Q: The target is a helix-turn-helix transcriptional regulator from Eubacteriales, with this sequence: MQSYERKQGRQMPQFVQTEQQRELIESLVRELPLYRKKMHMSQAELGDAIGKSRQKISEMERGAAPLGWDTYLAILMVLGAHGVLEPRGRDAERLAATGKLIGGRIRL

The starting nanobody, numbered sequentially along its chain, is: DVQLQESGGGLVQAGGSLRLSCAASGSSISKYFIGWWRQAPGKEREFVARISPSGSILLADSVKGRFTISIDSAENTLALQMNRLKPEDTAVYYCFALKGGLYWGQGTQVTVSS

A model of the two together, with the target as the first chain:
Amino acid sequence: MQSYERKQGRQMPQFVQTEQQRELIESLVRELPLYRKKMHMSQAELGDAIGKSRQKISEMERGAAPLGWDTYLAILMVLGAHGVLEPRGRDAERLAATGKLIGGRIRL
Amino acid sequence: DVQLQESGGGLVQAGGSLRLSCAASGSSISKYFIGWWRQAPGKEREFVARISPSGSILLADSVKGRFTISIDSAENTLALQMNRLKPEDTAVYYCFALKGGLYWGQGTQVTVSS
């Protein structure tokens, strides 16, 4: 099973987001507290997993700070590694749409 | 980067026990979310269990009460103690580690006969 380790571009943030990226990000952010509950993760722990502070995670969940595309992809990796992404429905659609935007398939 | 190697798989009768081990090298295991996935032939991969860097444990419902996950920091190893095994536990078991990136072992086969 190949993990999603393919480089998704550079480490620097994408300063310009497409409307499709924004829609995917907003969809994920709405459900992020539920996903954290399913994973038994605090905001601090999610931050540790993706290299962000607890405060930054809290701000993003409240809509007080933007969530960048690289951070979105890192969060998807964490969700996939924990098996909380359903193989059908909204989760599968999000994964497929994300794969199309990065020019490859996400396999978690 | 961390490299992972599973061991301890084998053939066991239903109702029996088996202990899997995952040896990590290149980094301390305690820095990672670390755990197990499994895949039976012809089926989708299935999350089994994970320990967070803070020690928080998450187990899949299908293995609660039967499987125990633990870390030995001195040996830099992750263990999965599997008790009361059932034929449906037959799968290749993969160790994973997560921190910034996601790393996988090559897997170890567990076969539970009736």
């Amino acid at each position: 099973m190949q993990s999603y380790e393919r480089k998704q571009g550079r480490q620097m943030p994408q300063f310009v987001q497409t409307e499709q990226q924004r829609e995917l990000i907003e969809s994920l952010v709405r459900e992020l507290p539920l996903y954290r509950k399913k994973m038994h993760m605090s905001q601090a722990e999610l931050g540790d997993a993706i290299g962000k502070s607890r405060q930054k995670i809290s701000e993003m969940e409240r809509g007080a700070a933007p969530l960048g595309w690289d951070t979105y992809l890192a969060i998807l990796m964490v969700l996939g590694a924990h098996g909380v992404l359903e193989p059908r429905g909204r989760d599968a659609e999000r994964l497929a749409a994300t794969g199309k935007l990065i020019g490859g398939r996400i396999r978690l | 980067d961390v490299q992972l190697q599973e061991s301890g798989g084998g053939l066991v009768q239903a109702g029996g026990s088996l202990r899997l081990s995952c040896a990590a090298s290149g980094s301390s295991i305690s820095k990672y979310f670390i755990g197990w996935w499994r895949q039976a032939p012809g089926k989708e991969r299935e999350f089994v269990a994970r320990i967070s860097p803070s020690g928080s444990i998450l187990l899949a419902d299908s293995v609660k009460g039967r499987f125990t996950i633990s870390i030995d920091s001195a040996e830099n190893t992750l263990a999965l103690q599997m008790n009361r095994l059932k034929p449906e536990d037959t799968a290749v078991y993969y160790c994973f580690a997560l921190k910034g990136g996601l790393y996988w072992g090559q897997g170890t086969q567990v076969t539970v006969s009736s």

A: All structures and binding effects discussed here are computed predictions, not experimental observations.

Q: The first design is G101R, in the binder's CDR3, where the glycine only grazes target M77. What happens?

A: The substitution is predicted to be harmless but brings no gain, so the starting sequence remains the template. Arginine also just grazes M77, and its long side chain apparently finds little to do.

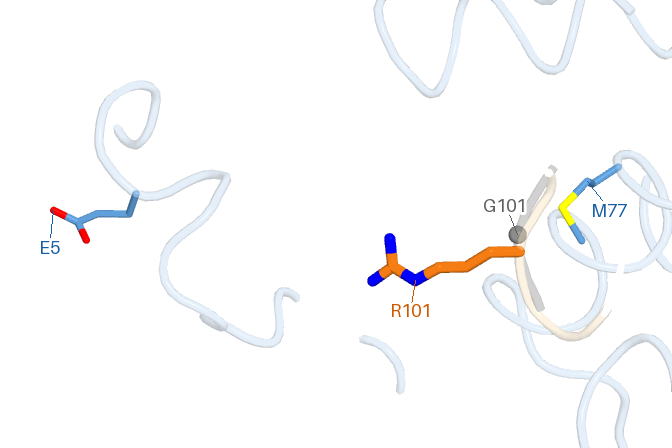
G101R is shown near target E5 and M77, with the old residue in gray, the new one in orange and target residues in blue. Each close-up shows one of several predicted models, with close polar atoms joined by dashes; the text follows the consensus of the predictions, so the two can differ.

Q: Binder L102 rests against target M77 and A81. How does L102W fare?

A: It comes out far behind in the prediction, and leucine stays. No reliable binding arrangement emerges, so the new contacts are unknown. The bulky indole may not fit where leucine meets the target helix.

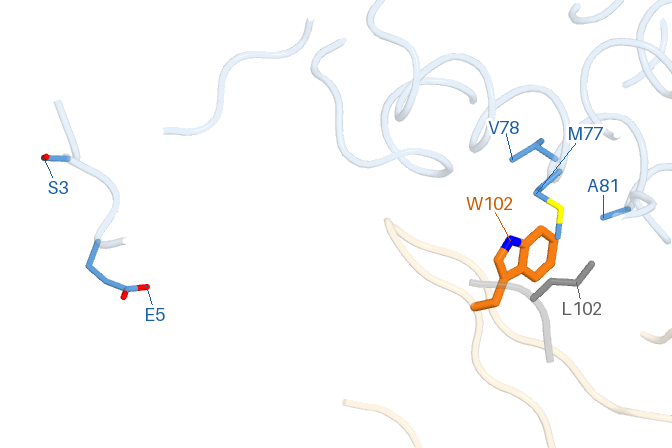
L102W is shown with target S3, E5, M77, V78 and A81.

Q: What about L98I? This CDR3 leucine lies against target M77 and V78.

A: The calculation favors it, and it becomes the template. Isoleucine keeps target M77 and trades V78 for A49. Elsewhere, binder W37 loses its packing with target G83, and binder L102 with target A81. Branching closer to the backbone may suit this nonpolar patch, though the contacts alone do not explain the gain.

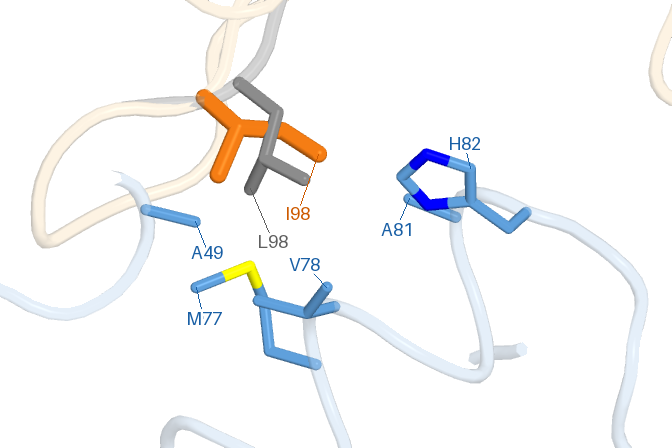
L98I appears among target A49, M77, V78, A81 and H82.

Q: Next is S52H+S56K+I98Q. In CDR2, S52 hydrogen-bonds to target E45 and S56 skims target H40 and E45, while I98 sits against target A49 and M77. What is the result?

A: The combination is predicted to be severely damaging and is dropped. Binder H52 hydrogen-bonds to target E45 and the H40 backbone, both H52 and K56 lean on that histidine, and Q98 hydrogen-bonds to target H82. The binder shifts, however, and among the changes its S54 loses the bond to target E45 and its F33 leaves target A49. A polar amide in a nonpolar patch or crowding in CDR2 could be responsible, but their effects cannot be separated.

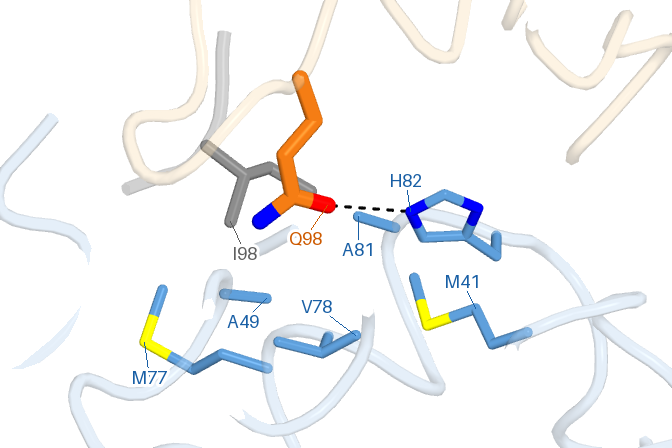
I98Q is shown with target M41, A49, M77, V78, A81 and H82.

Q: And I98L+G100L+G101S? Binder I98 contacts target A49 and M77, G100 shares a backbone-to-backbone hydrogen bond with that alanine, and G101 brushes the methionine.

A: This design comes out ahead in the prediction and is the new template. L98 again meets target M77 and V78, L100 keeps the backbone bond while adding packing against target I50, and S101 stays peripheral. Binder K99 gains a salt bridge to target D48, and binder W37 and L102 recover their lost packing. The added nonpolar contact plausibly helps, but this design alone cannot assign credit.

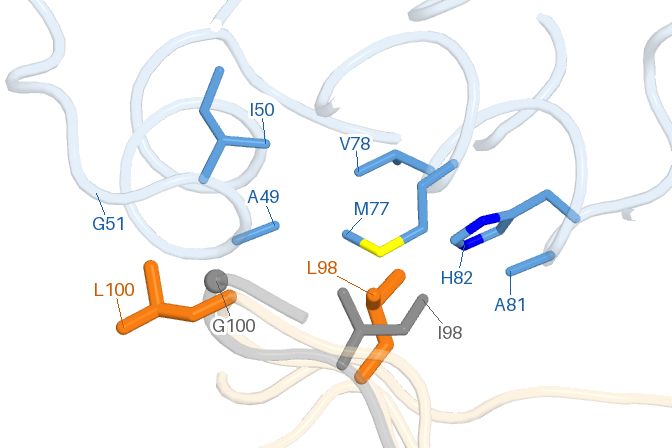
I98L and G100L appear with target residues including A49, I50, M77 and V78.

Q: With binder K99 now forming that salt bridge to target D48, what does K99R do?

A: It comes out level in the prediction, and the template keeps lysine. Arginine makes the same bridge, which suggests that either positive side chain serves.

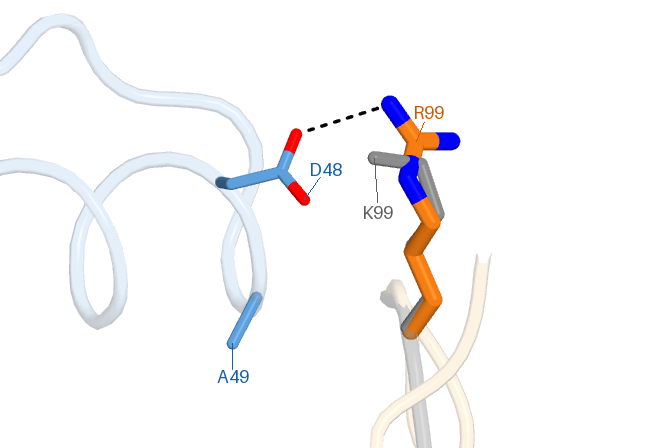
K99R is shown beside target D48 and A49.

Q: Binder I34, in CDR1, has no persistent contact with the target. How does I34M turn out?

A: It is predicted to be advantageous and joins the template. Methionine makes no lasting target contact either, so the interface offers no direct explanation. It might alter the nanobody's internal packing beneath the binding loops.

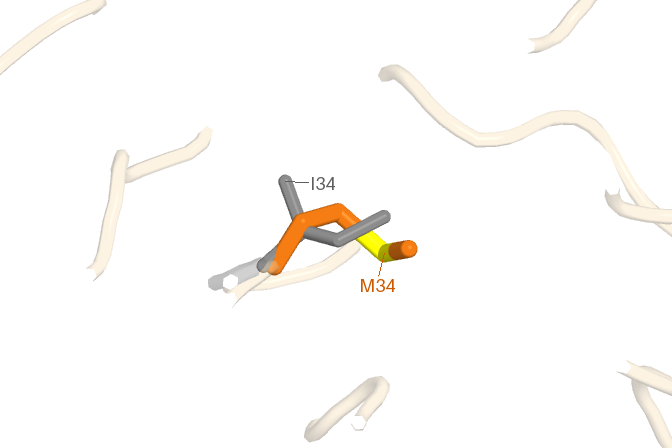
I34M is shown with no target residue close enough to draw.

Q: Consider S52N+P53A+L98W. Binder S52 bonds to target E45, P53 lightly touches target D48, and L98 nestles against target M77 and V78. What follows?

A: The calculation strongly disfavors the set, so the template stands. The binder cannot be placed with confidence. Tryptophan may be too large for the leucine's site, or losing serine and proline may unsettle CDR2, but no single substitution can be blamed.

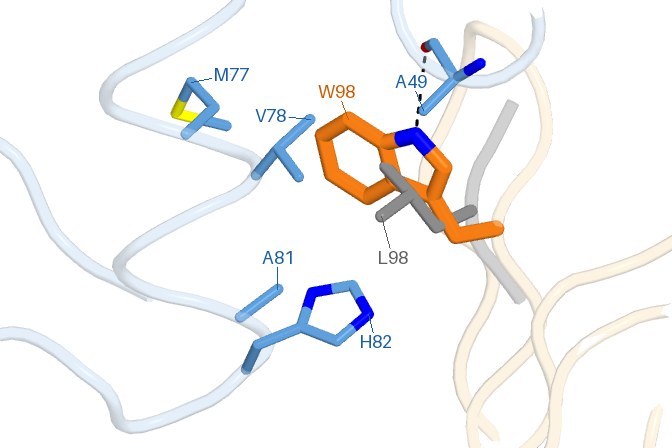
L98W appears with target A49, M77, V78, A81 and H82.

Q: L100G restores the original glycine, replacing a leucine that touches target I50 and bonds through its backbone to target A49. How does it compare?

A: It falls behind in the prediction, and leucine is retained. The backbone bond survives, but the packing against I50 disappears. This isolates one part of the earlier triple substitution and suggests that the leucine contributes, through its contact or by making the loop less flexible than glycine does.

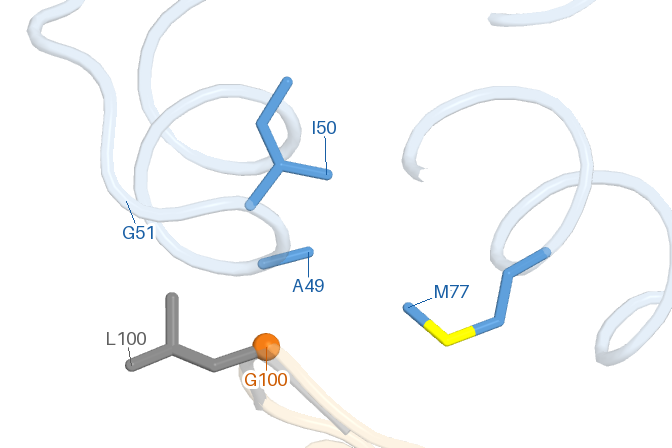
L100G is shown with target A49, I50, G51 and M77.

Q: What of P53Y+L100D+S101H? Binder P53 and S101 only skim target D48 and M77, respectively, while L100 engages target A49 and I50.

A: Together they are predicted to be very harmful, and none is kept. Y53 lies against target D48 and hydrogen-bonds to it. D100 keeps the backbone bond and exchanges target I50 packing for a bond to the target's G51 backbone, while H101 remains marginal. The binder moves, and its K99 loses the salt bridge. An aspartate near the acidic target D48 may be unfavorable, although the other substitutions could matter as much.

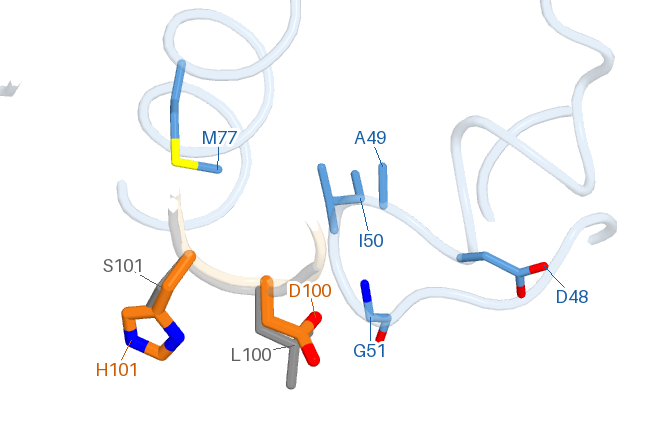
L100D and S101H appear with target D48, A49, I50, G51 and M77.

Q: Binder F96 makes only glancing contact with target A81. What does F96V give?

A: A design that trails far behind in the prediction, so phenylalanine stays. Valine has no stable target contact, while binder W37, F47 and L58 pick up contacts with target G80, G83 and H82, respectively. Those additions do not explain the loss. The aromatic ring may support the shape of the binding face from within the nanobody.

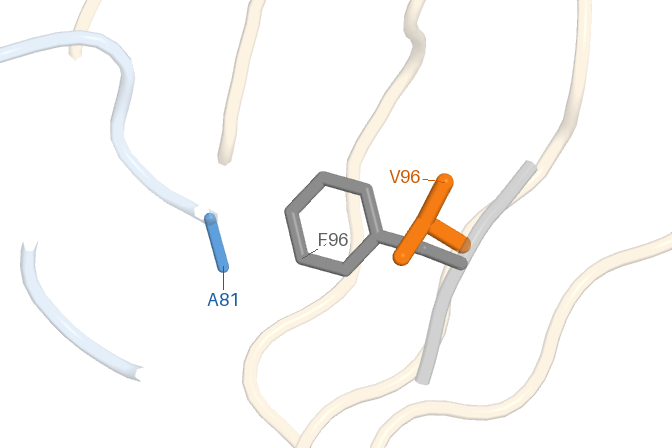
F96V is shown beside target A81.

Q: In the current template, binder I57 hydrogen-bonds through its backbone to target H40. What about I57L?

A: It is predicted to be tolerated, without an advantage that would change the template. Leucine preserves the bond, as is reasonable for an interaction made by the main chain.

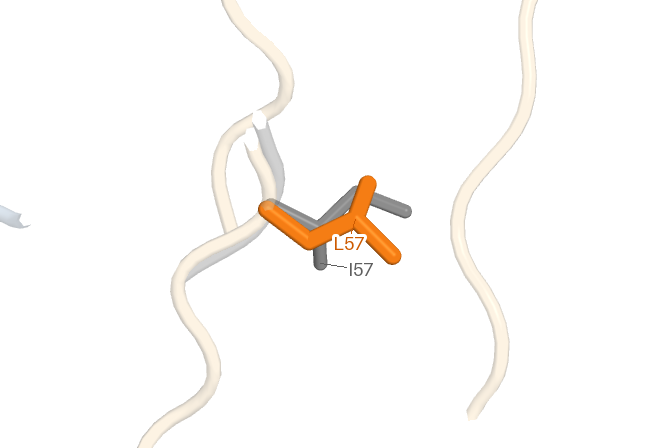
I57L appears without any target residue near enough to draw.

Q: Binder S54 forms a hydrogen bond with target E45. How is S54D judged?

A: The calculation disfavors it, and serine remains. Aspartate puts a negative charge close to the glutamate, probably replacing a useful hydroxyl donor with repulsion.

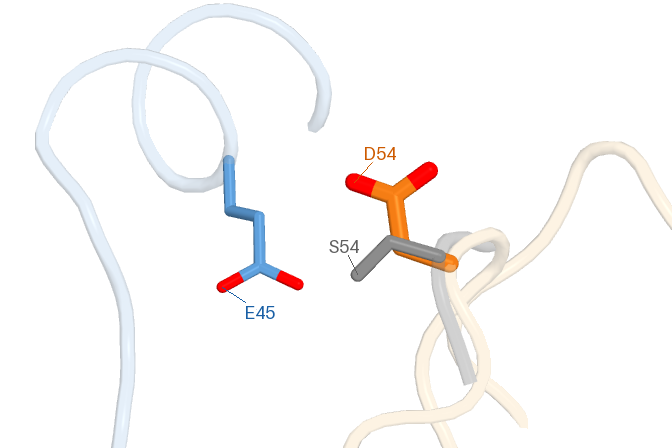
S54D is shown next to target E45.

Q: And S56L, where the template's serine now hydrogen-bonds to the backbone of target H40?

A: That is predicted to be harmful and is set aside. Leucine merely brushes target H40 and E45. Its side chain cannot hydrogen-bond, and it seems to gain too little packing to compensate.

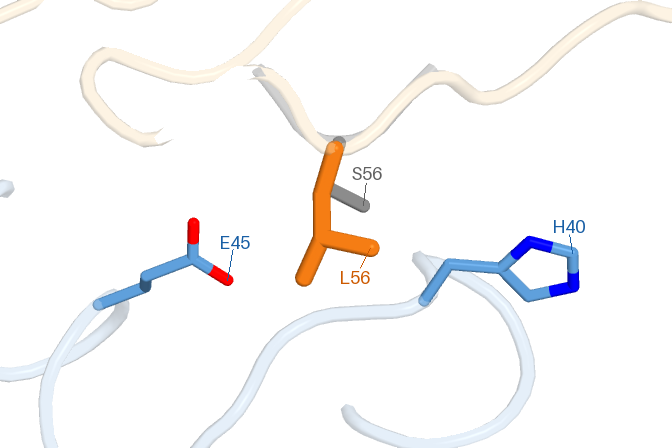
S56L appears with target H40 and E45.

Q: K99R comes up again, this time on the template carrying M34, with lysine still paired to target D48. What is the outcome?

A: The prediction is essentially unchanged, and lysine stays. Arginine again preserves the salt bridge, consistent with charge mattering more here than exact shape.

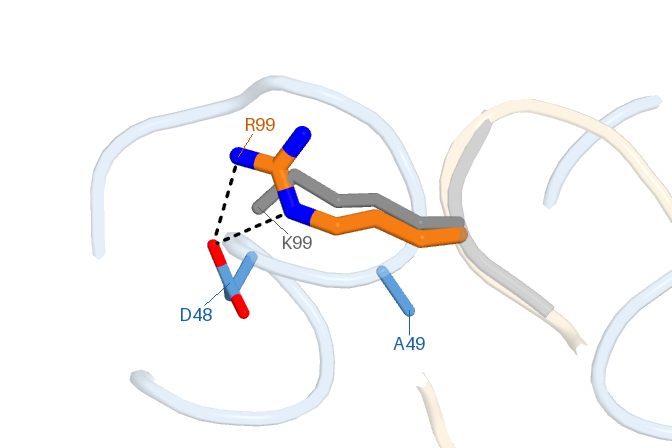
K99R is drawn with target D48 and A49.

Q: Binder L58, in CDR2, lies across target M39 and H40. What happens with L58F?

A: The calculation has no clear preference, so leucine is kept. Phenylalanine retains those contacts and reaches target K38, H82 and V84, while binder S56 gains a bond to target E45. There appears to be room for a ring, but the broader contact brings no evident gain in predicted binding.

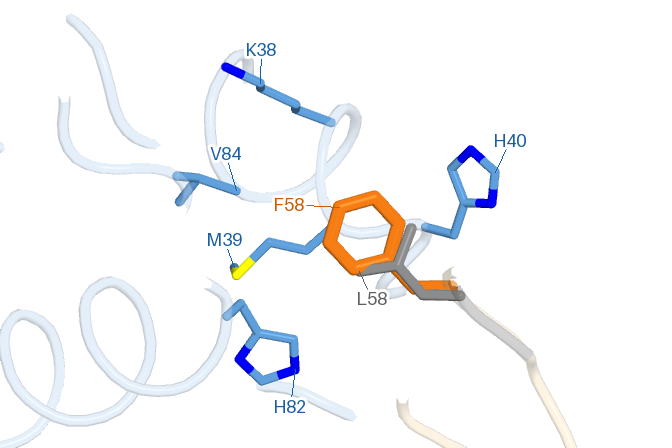
L58F is shown among target K38, M39, H40, H82 and V84.

Q: How about L100N, replacing the leucine that has the backbone bond to target A49 and rests on target I50?

A: It is predicted to be harmless, about even with the template, which stays. Asparagine keeps the backbone bond and hydrogen-bonds to the target's G51 backbone in place of the packing. Binder K99 adds a bond to the backbone of target D48. Polar contacts from a neutral residue can apparently stand in for leucine's nonpolar one.

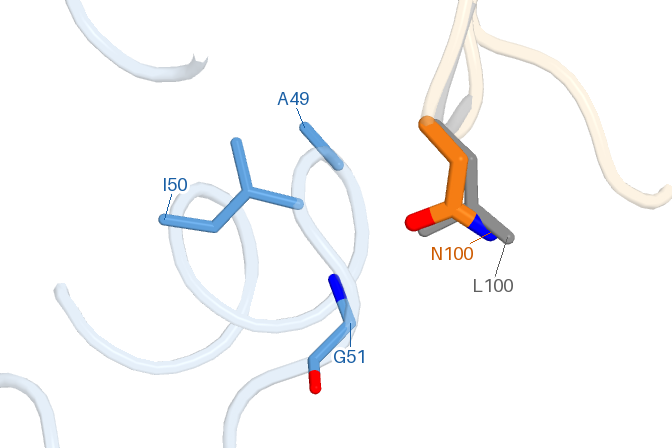
L100N appears beside target A49, I50 and G51.

Q: What does L58E do to the binder position that covers target M39 and H40?

A: It is predicted to be highly damaging and is not adopted. No dependable arrangement of the complex is found. Since leucine and phenylalanine both suit this site, a likely cause is the cost of burying a charge where nonpolar packing was.

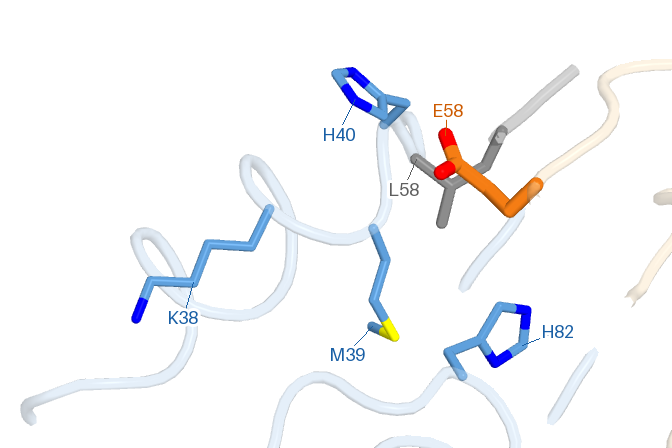
L58E is shown with target K38, M39, H40 and H82.

Q: Then S56A+I57D+L58F. Binder S56 and the I57 backbone both hydrogen-bond to target H40, and L58 contacts target M39 and H40. How does it do?

A: It comes out behind in the prediction, leaving the template intact. A56 loses the hydrogen bond, D57 keeps its backbone bond, and F58 meets target M39, H40, H82 and V84. L58F alone is neutral, so the missing hydroxyl or the new charge is the likelier cause, though neither is isolated.

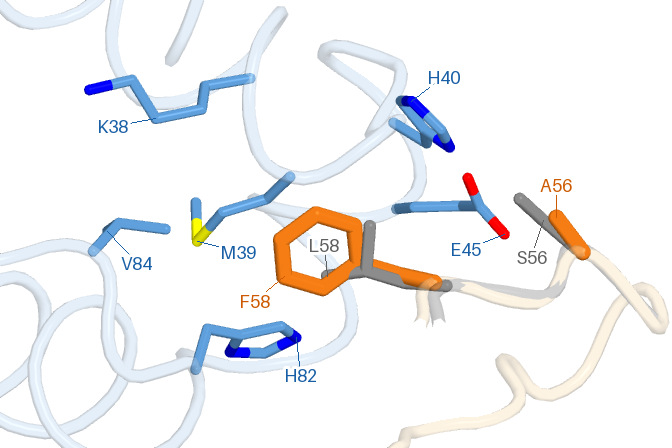
L58F and S56A appear with target K38, M39, H40, E45, H82 and V84.

Q: Which design is best overall?

A: The one carrying I34M+G100L+G101S, with position 98 back at its original leucine. It comes out far ahead of the start in the prediction, and its interface is modelled with confidence. Its sequence is: DVQLQESGGGLVQAGGSLRLSCAASGSSISKYFMGWWRQAPGKEREFVARISPSGSILLADSVKGRFTISIDSAENTLALQMNRLKPEDTAVYYCFALKLSLYWGQGTQVTVSS

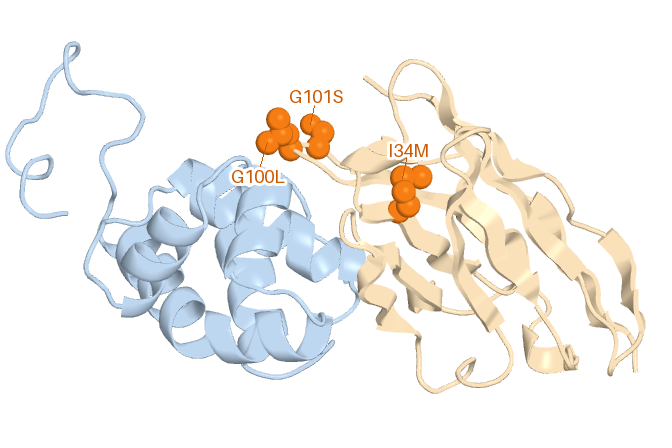
The whole final complex shows the target in pale blue and the binder in pale orange, with side chains that differ from the start as orange spheres.

Q: What does this target want from a binder?

A: The predictions favor medium-sized nonpolar side chains against the target helix bearing M77, V78 and A81: leucine or isoleucine at binder position 98, and leucine at 102. Binder position 100 bonds through its backbone to target A49 and does best with leucine or asparagine, while lysine or arginine at 99 pairs with target D48.

In CDR2, they favor serines at 52, 54 and 56, bonding to target E45 and the H40 backbone, and leucine or phenylalanine at 58 over target M39 and H40. Binder F33, W37, F47 and R50 also carry the modelled interface, though no substitution tests them. Binder M34 and F96 are preferred despite little or no target contact.

The calculations argue against acidic residues at binder positions 54 and 58, leucine at 56, valine at 96, glycine at 100 and tryptophan at 102. Glutamine or tryptophan at 98 and aspartate at 100 are suspect too, but appear only alongside other substitutions.